Minibinder against a Uma2 family endonuclease: what each mutation does at the interface

The target is a Uma2 family endonuclease from Pseudonocardiaceae; the sequence shown may be a single domain of it.

Target sequence: MTTARRLDGYTLDDWESLEPAEGHRVELVDGRFVVNAAPSVRRRRVADRLCRLLDDAVAPEGMEALTAVGVRIREGLAYIPDVVVATERVETTSVDVDTVALVAEVVSPSTKKTDRLEKPAAFAAAGVPACGTIVEQFFDEEYSRLRSGEGQAAGVRQVVSGVGRS

Starting minibinder sequence: SEEELRLLAESQIALEVVLRGVLDVGRKEGSAEQEFRIIMNIIEKIAKLSPEGREMYERAKEAAEKVPPEEALRRARELLFEVRRRLA

Everything below, structures and binding effects alike, is computed, not measured in an experiment.

1. Introduced into the template, Asn41Arg is predicted to produce a gain in binding to the target. Position 41 is on the binder's helix 2. Asn41 hydrogen-bonds to the backbone of the target's Ala57 and packs against that residue. Arg41 keeps both contacts, adds packing on Pro60 and forms a salt bridge with the target's Glu61. The pose shifts, costing binder Lys28 its hydrogen bond to the backbone of Asp98. The likely reason for the gain is charge: a long, positive side chain suits a spot beside an acidic residue. Arg41 joins the template.

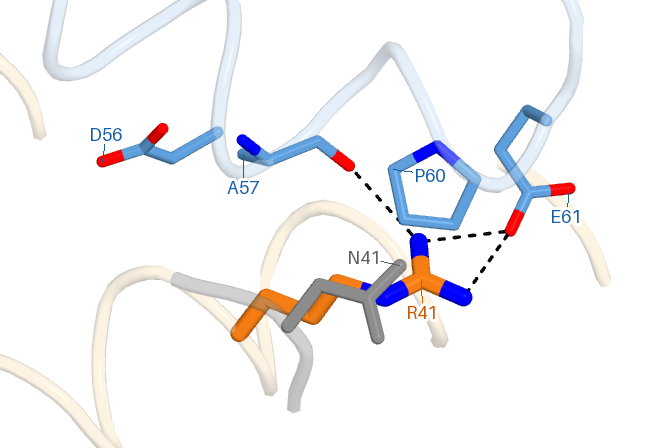
Close-up of Asn41Arg, with the old side chain in gray, the new one in orange and target residues Asp56, Ala57, Pro60 and Glu61 in blue. Dashes in these pictures mark polar contacts in a single prediction; the text follows the consensus of the predictions, so the two can differ.

2. Ile13Val in the binder: predicted to be on par with the template. Residue 13 is on helix 1, where Ile13 packs against the target's Phe138 and Phe139. Val13 touches the same two phenylalanines. Both side chains are greasy and branched, and losing one carbon probably changes little against such large aromatic neighbors. The template stays as it was, with Ile13.

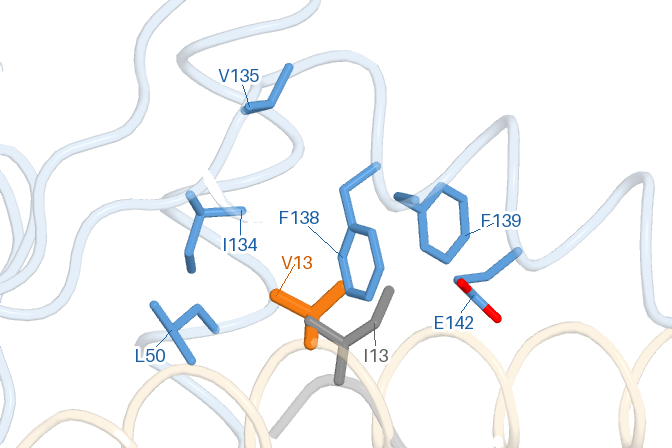
Close-up of Ile13Val, with target residues Leu50, Ile134, Val135, Phe138, Phe139 and Glu142.

3. So, how does the Glu16Gln plus Ile42Val variant compare with the template? It is predicted to bind more weakly. On helix 1, Glu16 only grazes the target's Val156 and Val160, whereas Gln16 settles against Val156. On helix 2, Ile42 packs on the target's Ala57, and the shorter Val42 hardly reaches it. That lost packing may be what hurts, but the pose also moves and the two mutations are never tested apart. Neither is kept.

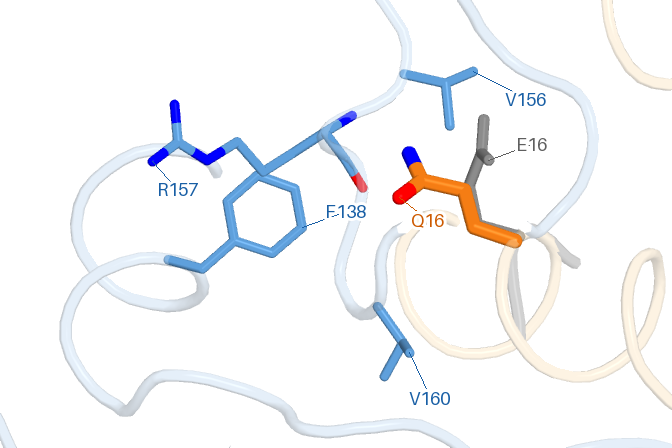
Close-up of Glu16Gln, with target residues Phe138, Val156, Arg157 and Val160.

4. Benchmarked against the template, the Asp24Asn plus Glu35Phe variant is predicted to rank much higher for binding. At the end of helix 1, Asp24 makes only marginal contact with the target's Pro129 and Ala130; Asn24 gains a backbone-to-backbone hydrogen bond with Pro129. On helix 2, Glu35 has no steady partner, while Phe35 packs on the target's Ala101, Pro129 and Ala130. The pose shifts too, and binder Arg6 picks up a salt bridge with the target's Asp140. A large aromatic ring plausibly suits this nonpolar patch better than a charged side chain, though the pair can't be split into separate credits. Both mutations enter the template.

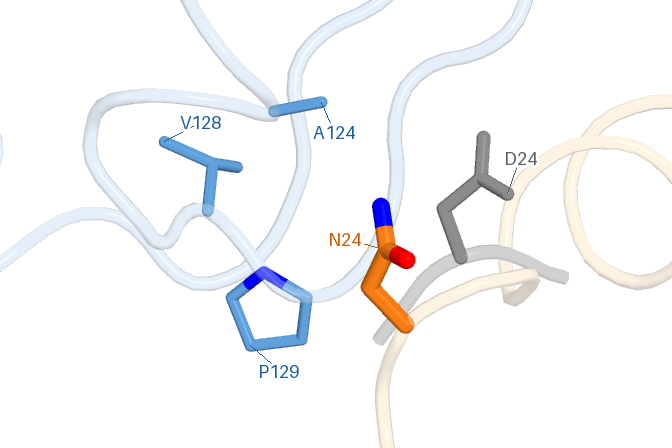
Close-up of Asp24Asn, the old binder laid onto the new pose, with target residues Ala124, Val128 and Pro129.

5. Our model suggests that Glu4Arg plus Ser50Thr hinders recognition of the target. Glu4, on helix 1, has no steady contact, and Arg4 forms a salt bridge with the target's Glu150. Residue 50 sits in a loop and touches nothing steadily as either serine or threonine. Elsewhere, binder Arg6 loses its salt bridge with Asp140, and Val17 loses its packing on Gly132 and Ile134. The new charge pair probably doesn't repay those losses. The template is unchanged.

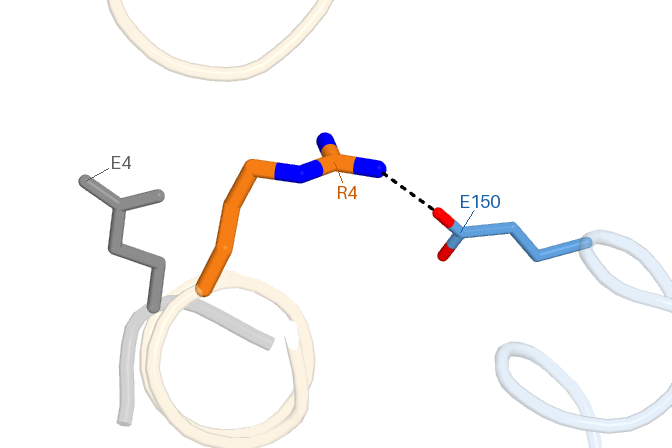
Close-up of Glu4Arg, with target residue Glu150.

6. For Leu7Met plus Lys45Tyr, predicted binding to the target is much lower. Leu7, on helix 1, lightly touches the target's Leu53, and Met7 has no steady contact. On helix 2, Lys45 forms a salt bridge with the target's Asp56; Tyr45 swaps that for slight contact with Leu53. Tyrosine carries no positive charge to offer the aspartate, which may account for part of the drop. The pose shifts as well, and the Arg6 to Asp140 salt bridge disappears, so the blame can't be assigned to one mutation. Leu7 and Lys45 stay.

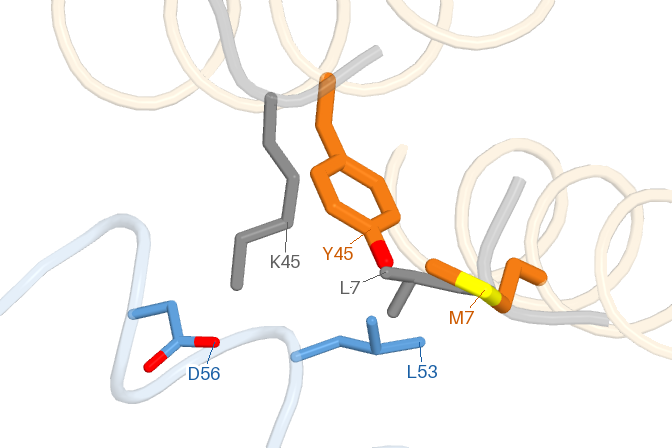
Close-up of Lys45Tyr and Leu7Met, with target residues Leu53 and Asp56.

7. Introduced into the template, Arg6Pro plus Ser11Asn is predicted to produce a large loss in binding to the target. Both positions are on helix 1. Arg6 holds a salt bridge with the target's Asp140 and packs on Tyr143, while Ser11 just brushes Leu53. For the variant, the model can't place the binder reliably, so there are no new contacts to interpret. Proline is a poor fit inside a helix and also removes the positive charge, so it is a reasonable suspect, but Ser11Asn changes at the same time. The template keeps Arg6 and Ser11.

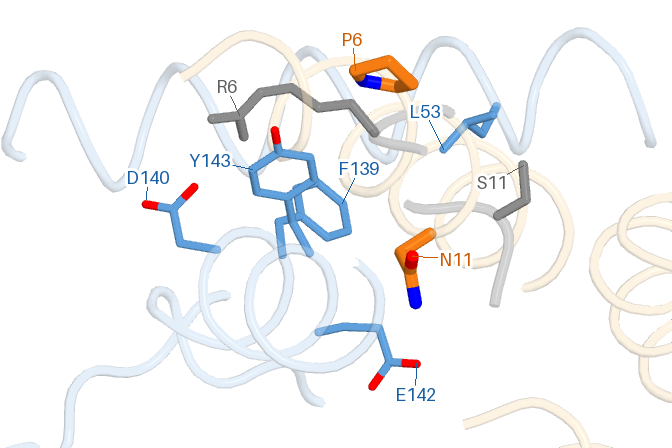
Close-up of Ser11Asn and Arg6Pro, the variant laid onto the earlier design's pose, with target residues Leu53, Phe139, Asp140, Glu142 and Tyr143.

8. Ile13Val plus Val22Tyr in the binder: predicted to be a better binder than the template. Both positions are on helix 1. Val13 keeps all of Ile13's packing, on the target's Ile134, Phe138, Phe139 and Glu142. Val22 packs on Ala130, whereas Tyr22 packs on Pro129. Nearby, binder Val25 gains packing on Ala124, Ala130 and Cys131. Since Ile13Val alone made no difference on an earlier template, Val22Tyr looks the likelier source of the gain, perhaps because an aromatic ring stacks well with proline. It isn't tested alone, though. Both mutations join the template.

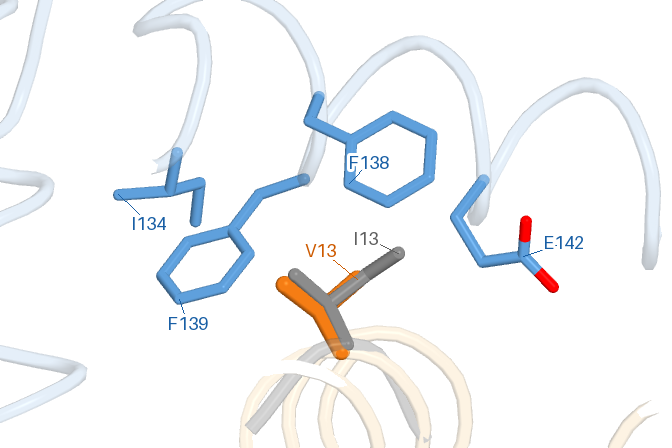
Close-up of Ile13Val, with target residues Ile134, Phe138, Phe139 and Glu142.

9. So, does the Leu87Gln plus Ala88Glu variant differ from the template? The two are predicted to bind about the same. At the binder's C-terminal end, Leu87 packs on the target's Leu146, and Gln87 still does. Ala88 makes only faint contact with Arg145 and Gly149, while Glu88 forms salt bridges with the target's Arg145 and Arg157. The charges match well, yet no net gain is predicted. Salt bridges at an exposed chain end may simply add little. The template stays put.

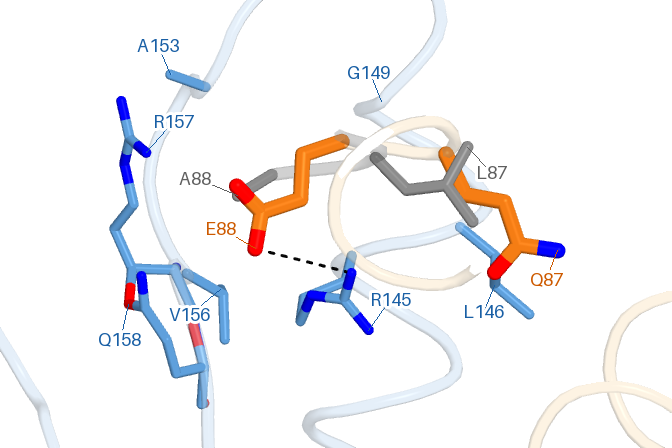
Close-up of Ala88Glu and Leu87Gln, with target residues Arg145, Leu146, Gly149, Ala153, Val156, Arg157 and Gln158.

10. Benchmarked against the template, the Tyr22Trp variant is predicted to rank about equally for binding. Tyr22 packs on the target's Pro129, and so does Trp22. Around it, binder Lys28 gains a hydrogen bond to the backbone of Gly127 and packing on Pro129, while Arg27 loses its hydrogen bond to the backbone of Ala124 and its packing on Gly127. One large aromatic ring seems to replace the other here, with the neighboring changes roughly balancing. Tyr22 remains.

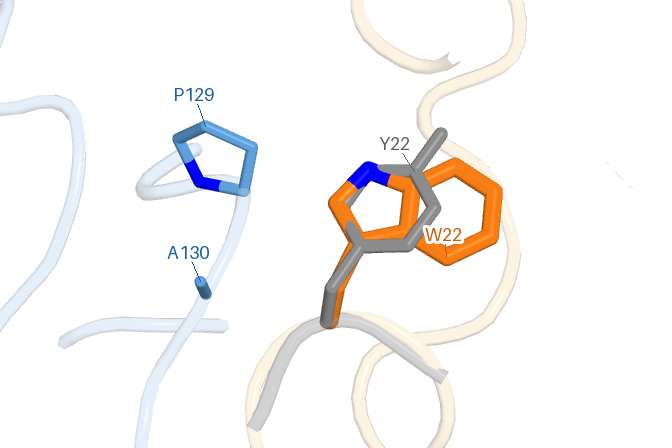
Close-up of Tyr22Trp, with target residues Pro129 and Ala130.

11. Our model suggests that Arg6His plus Arg84Asn strongly hinders recognition of the target. On helix 1, His6 still packs on the target's Tyr143 but loses Arg6's salt bridge with Asp140. On helix 4, Arg84 forms a salt bridge with the target's Glu142, and its backbone hydrogen-bonds to Arg145; Asn84 keeps no steady contact. The variant therefore gives up two charge pairs with acidic target residues, a plausible cause of the drop. The pose also shifts, and the two losses can't be weighed separately. Both arginines stay.

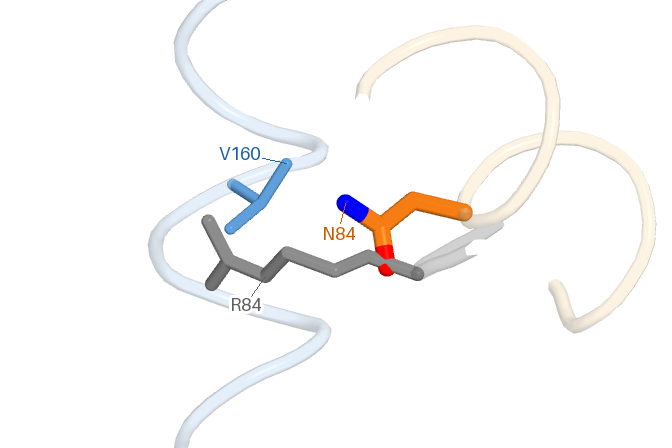
Close-up of Arg84Asn, the old binder laid onto the new pose, with target residue Val160.

12. For Gly21Met, predicted binding to the target holds about steady. Gly21, on helix 1, has a backbone-to-backbone hydrogen bond with the target's Cys131. Met21 keeps it and packs on Ala104, Ala130, Cys131, Gly132 and Thr133. In exchange, other helix 1 contacts go: Glu2 no longer packs on Tyr143, Arg6 loses its salt bridge with Asp140, and Val13 comes off Ile134. The added greasy surface probably just pays for what is lost. Gly21 stays in the template.

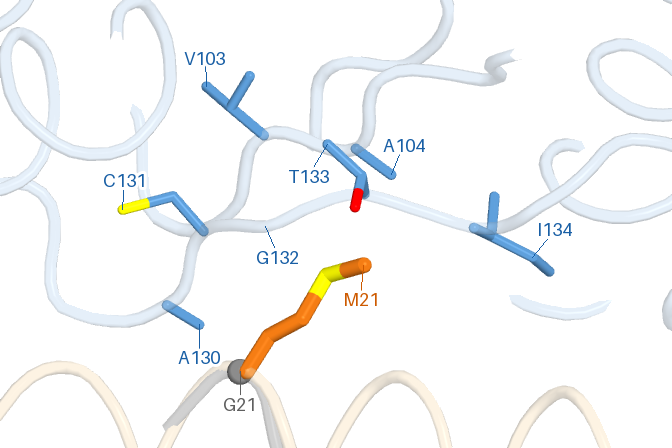
Close-up of Gly21Met, with target residues Val103, Ala104, Ala130, Cys131, Gly132, Thr133 and Ile134.

13. Introduced into the template, Glu2Lys plus Arg27Gln is predicted to produce no real net change in binding to the target. Glu2, at the start of helix 1, hydrogen-bonds to and packs on the target's Tyr143; Lys2 packs on Arg147 instead, placing two positive charges close together. In the loop after helix 1, Arg27 hydrogen-bonds to the backbone of Ala124 and packs on Gly127, while Gln27 has no steady contact. Judging by contacts alone, a loss would be no surprise, and the small gains elsewhere, by Gln12 and Lys28, don't clearly explain its absence. The template is unchanged.

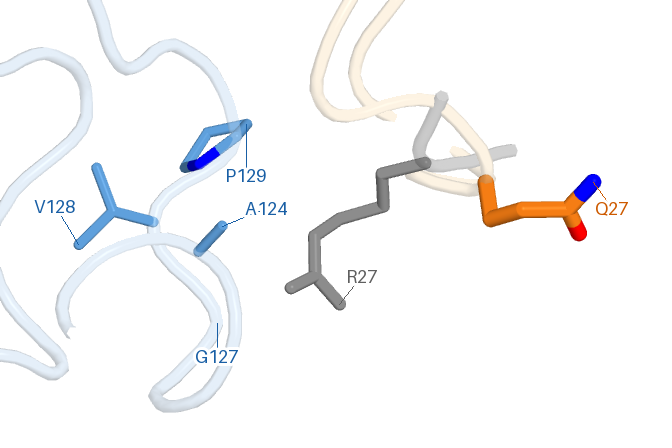
Close-up of Arg27Gln, with target residues Ala124, Gly127, Val128 and Pro129.

14. Glu16Leu plus Phe35Val in the binder: predicted to be a much poorer binder than the template. On helix 1, Glu16 barely meets the target's Phe138, and Leu16 has no steady contact. On helix 2, Phe35 packs on Ala101, Pro129 and Ala130, while Val35 reaches only Pro129. The smaller side chain probably leaves part of that nonpolar patch uncovered. The pose shifts, however, and Tyr22 loses Pro129, so Phe35Val can't take all the blame. Glu16 and Phe35 are retained.

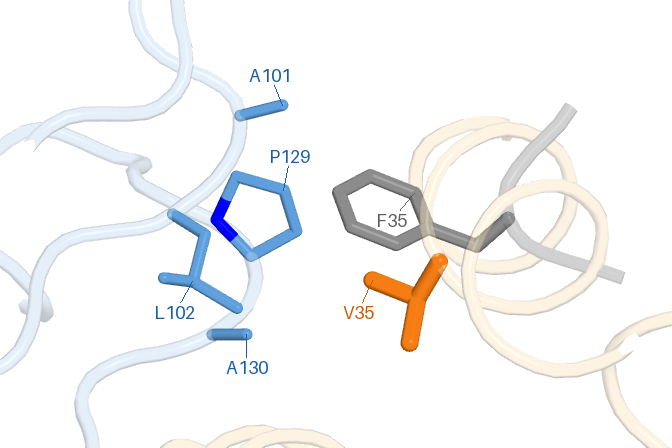
Close-up of Phe35Val, with target residues Ala101, Leu102, Pro129 and Ala130.

15. So, where does the Arg41Asn plus Arg84Met variant stand against the template? It is predicted to bind more weakly. Asn41 keeps the hydrogen bond to the backbone of Ala57 but loses the packing on Pro60 and the salt bridge with Glu61. On helix 4, Met84 trades Arg84's salt bridge with Glu142 for packing on Leu146. Each change removes a positive charge from beside a target glutamate, which fits the loss without showing which matters more. Both arginines stay.

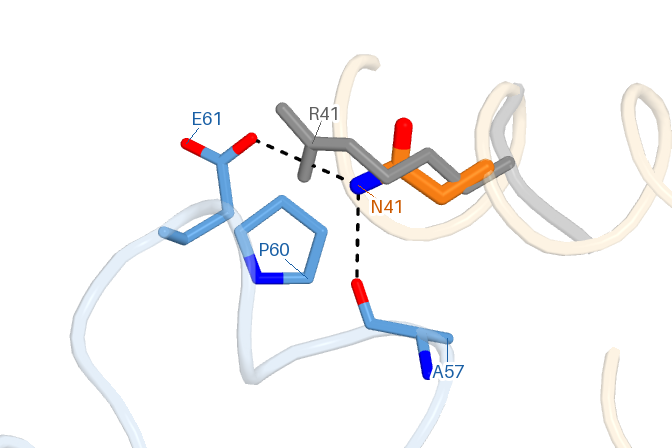
Close-up of Arg41Asn, with target residues Ala57, Pro60 and Glu61.

16. Benchmarked against the template, the Gln34Asn plus Ile38Thr variant is predicted to rank far lower for binding. Both residues are on helix 2. Gln34 hydrogen-bonds to the target's Glu61 and packs on Glu61 and Met63, while Ile38 packs on Val58 and Glu61. The model finds no dependable placement for the variant, so its contacts can't be compared. Asparagine is shorter than glutamine, and threonine is less greasy than isoleucine, so either could weaken this side of the interface. The template keeps Gln34 and Ile38.

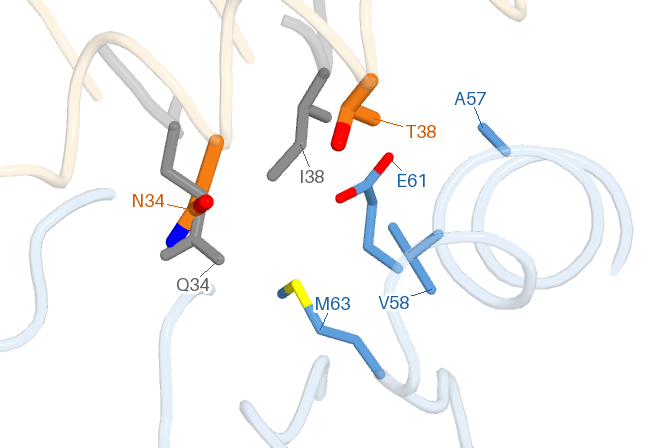
Close-up of Ile38Thr and Gln34Asn, with target residues Ala57, Val58, Glu61 and Met63.

17. Our model suggests that Val13His plus Arg84Trp severely hinders recognition of the target. His13 still packs on Phe138 and Phe139 but loses Val13's contact with Ile134 and Glu142. Trp84 has no steady contact, so Arg84's salt bridge with Glu142 is gone, and Arg6 loses its own with Asp140. A polar ring is probably a poor match for the greasy pocket around residue 13, though the loss of Arg84 is an equally fair suspect. Neither mutation is kept.

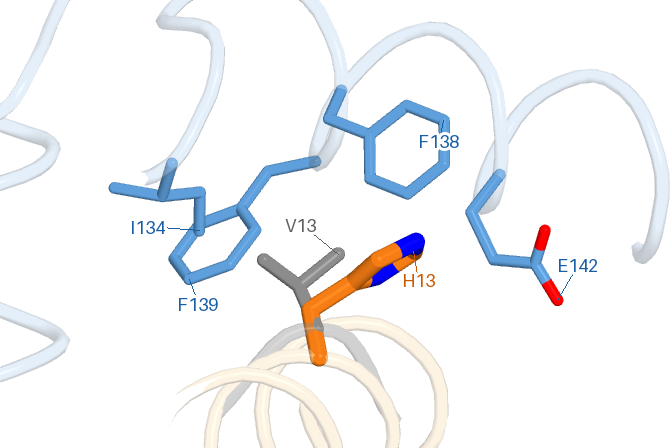
Close-up of Val13His, with target residues Ile134, Phe138, Phe139 and Glu142.

18. For Leu7Glu plus Tyr22Phe, predicted binding to the target is far lower. Leu7 lightly touches the target's Arg49 and Leu53, and Glu7 has no steady contact. Phe22 hardly meets Pro129, where Tyr22 packs properly. Val17 also loses Ile134, and Val25 loses Ala124 and Ala130. Putting a charge in place of a greasy side chain at position 7 may be the costlier step, but the contacts don't settle it. The template stands.

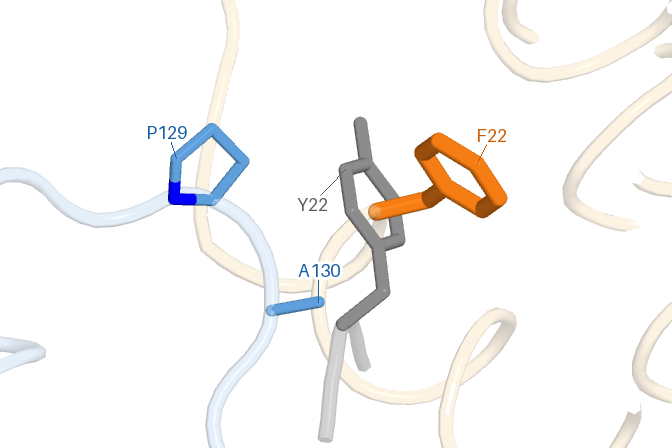
Close-up of Tyr22Phe, with target residues Pro129 and Ala130.

The best design overall is therefore the template set by Ile13Val plus Val22Tyr, which also carries Asn41Arg, Asp24Asn and Glu35Phe. It is predicted to bind far better than the starting design.

Final minibinder sequence: SEEELRLLAESQVALEVVLRGYLNVGRKEGSAEQFFRIIMRIIEKIAKLSPEGREMYERAKEAAEKVPPEEALRRARELLFEVRRRLA

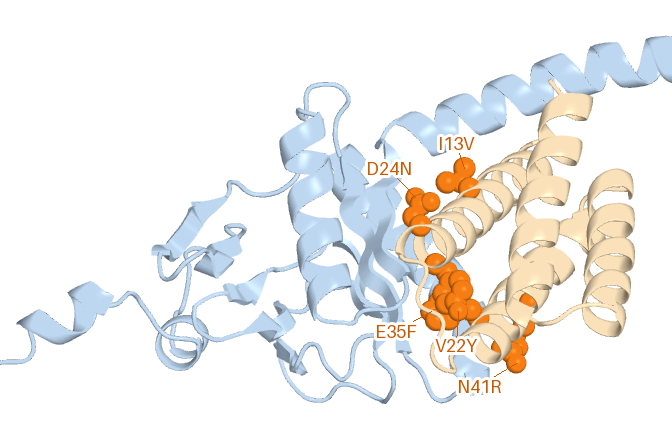
The whole final complex, target pale blue and binder pale orange, with the side chains that differ from the start shown as orange spheres.

What does this target want from a binder? The predictions favor greasy contact in the middle and positive charge around it. Position 35 wants a large aromatic side chain over Ala101, Pro129 and Ala130; glutamate and valine both appear in the weaker designs, though always alongside another change. Position 22 does equally well with tyrosine or tryptophan against Pro129, while the case against phenylalanine is clouded by Leu7Glu. Position 13 accepts valine or isoleucine beside Phe138 and Phe139, and histidine looks risky. Leucine at 7 and isoleucine at 38 and 42 are best left alone, since every variant that replaces one of them is predicted to be weaker.

For charge, arginine at 41 facing Glu61 has the clearest support, because it helps as a single mutation. Arginine at 84 near Glu142 and lysine at 45 near Asp56 also look worth keeping, though each was replaced only in company. Arginine at 6 pairs with Asp140, but Gly21Met loses that bridge without a predicted penalty, so it may not be essential by itself. Avoid proline at position 6, within helix 1. Don't count on extra salt bridges either: those from Arg4 and Glu88 bring no predicted gain. Positions 2, 21, 27, 87 and 88 look tolerant of the changes tried, which makes them reasonable places to vary for other reasons.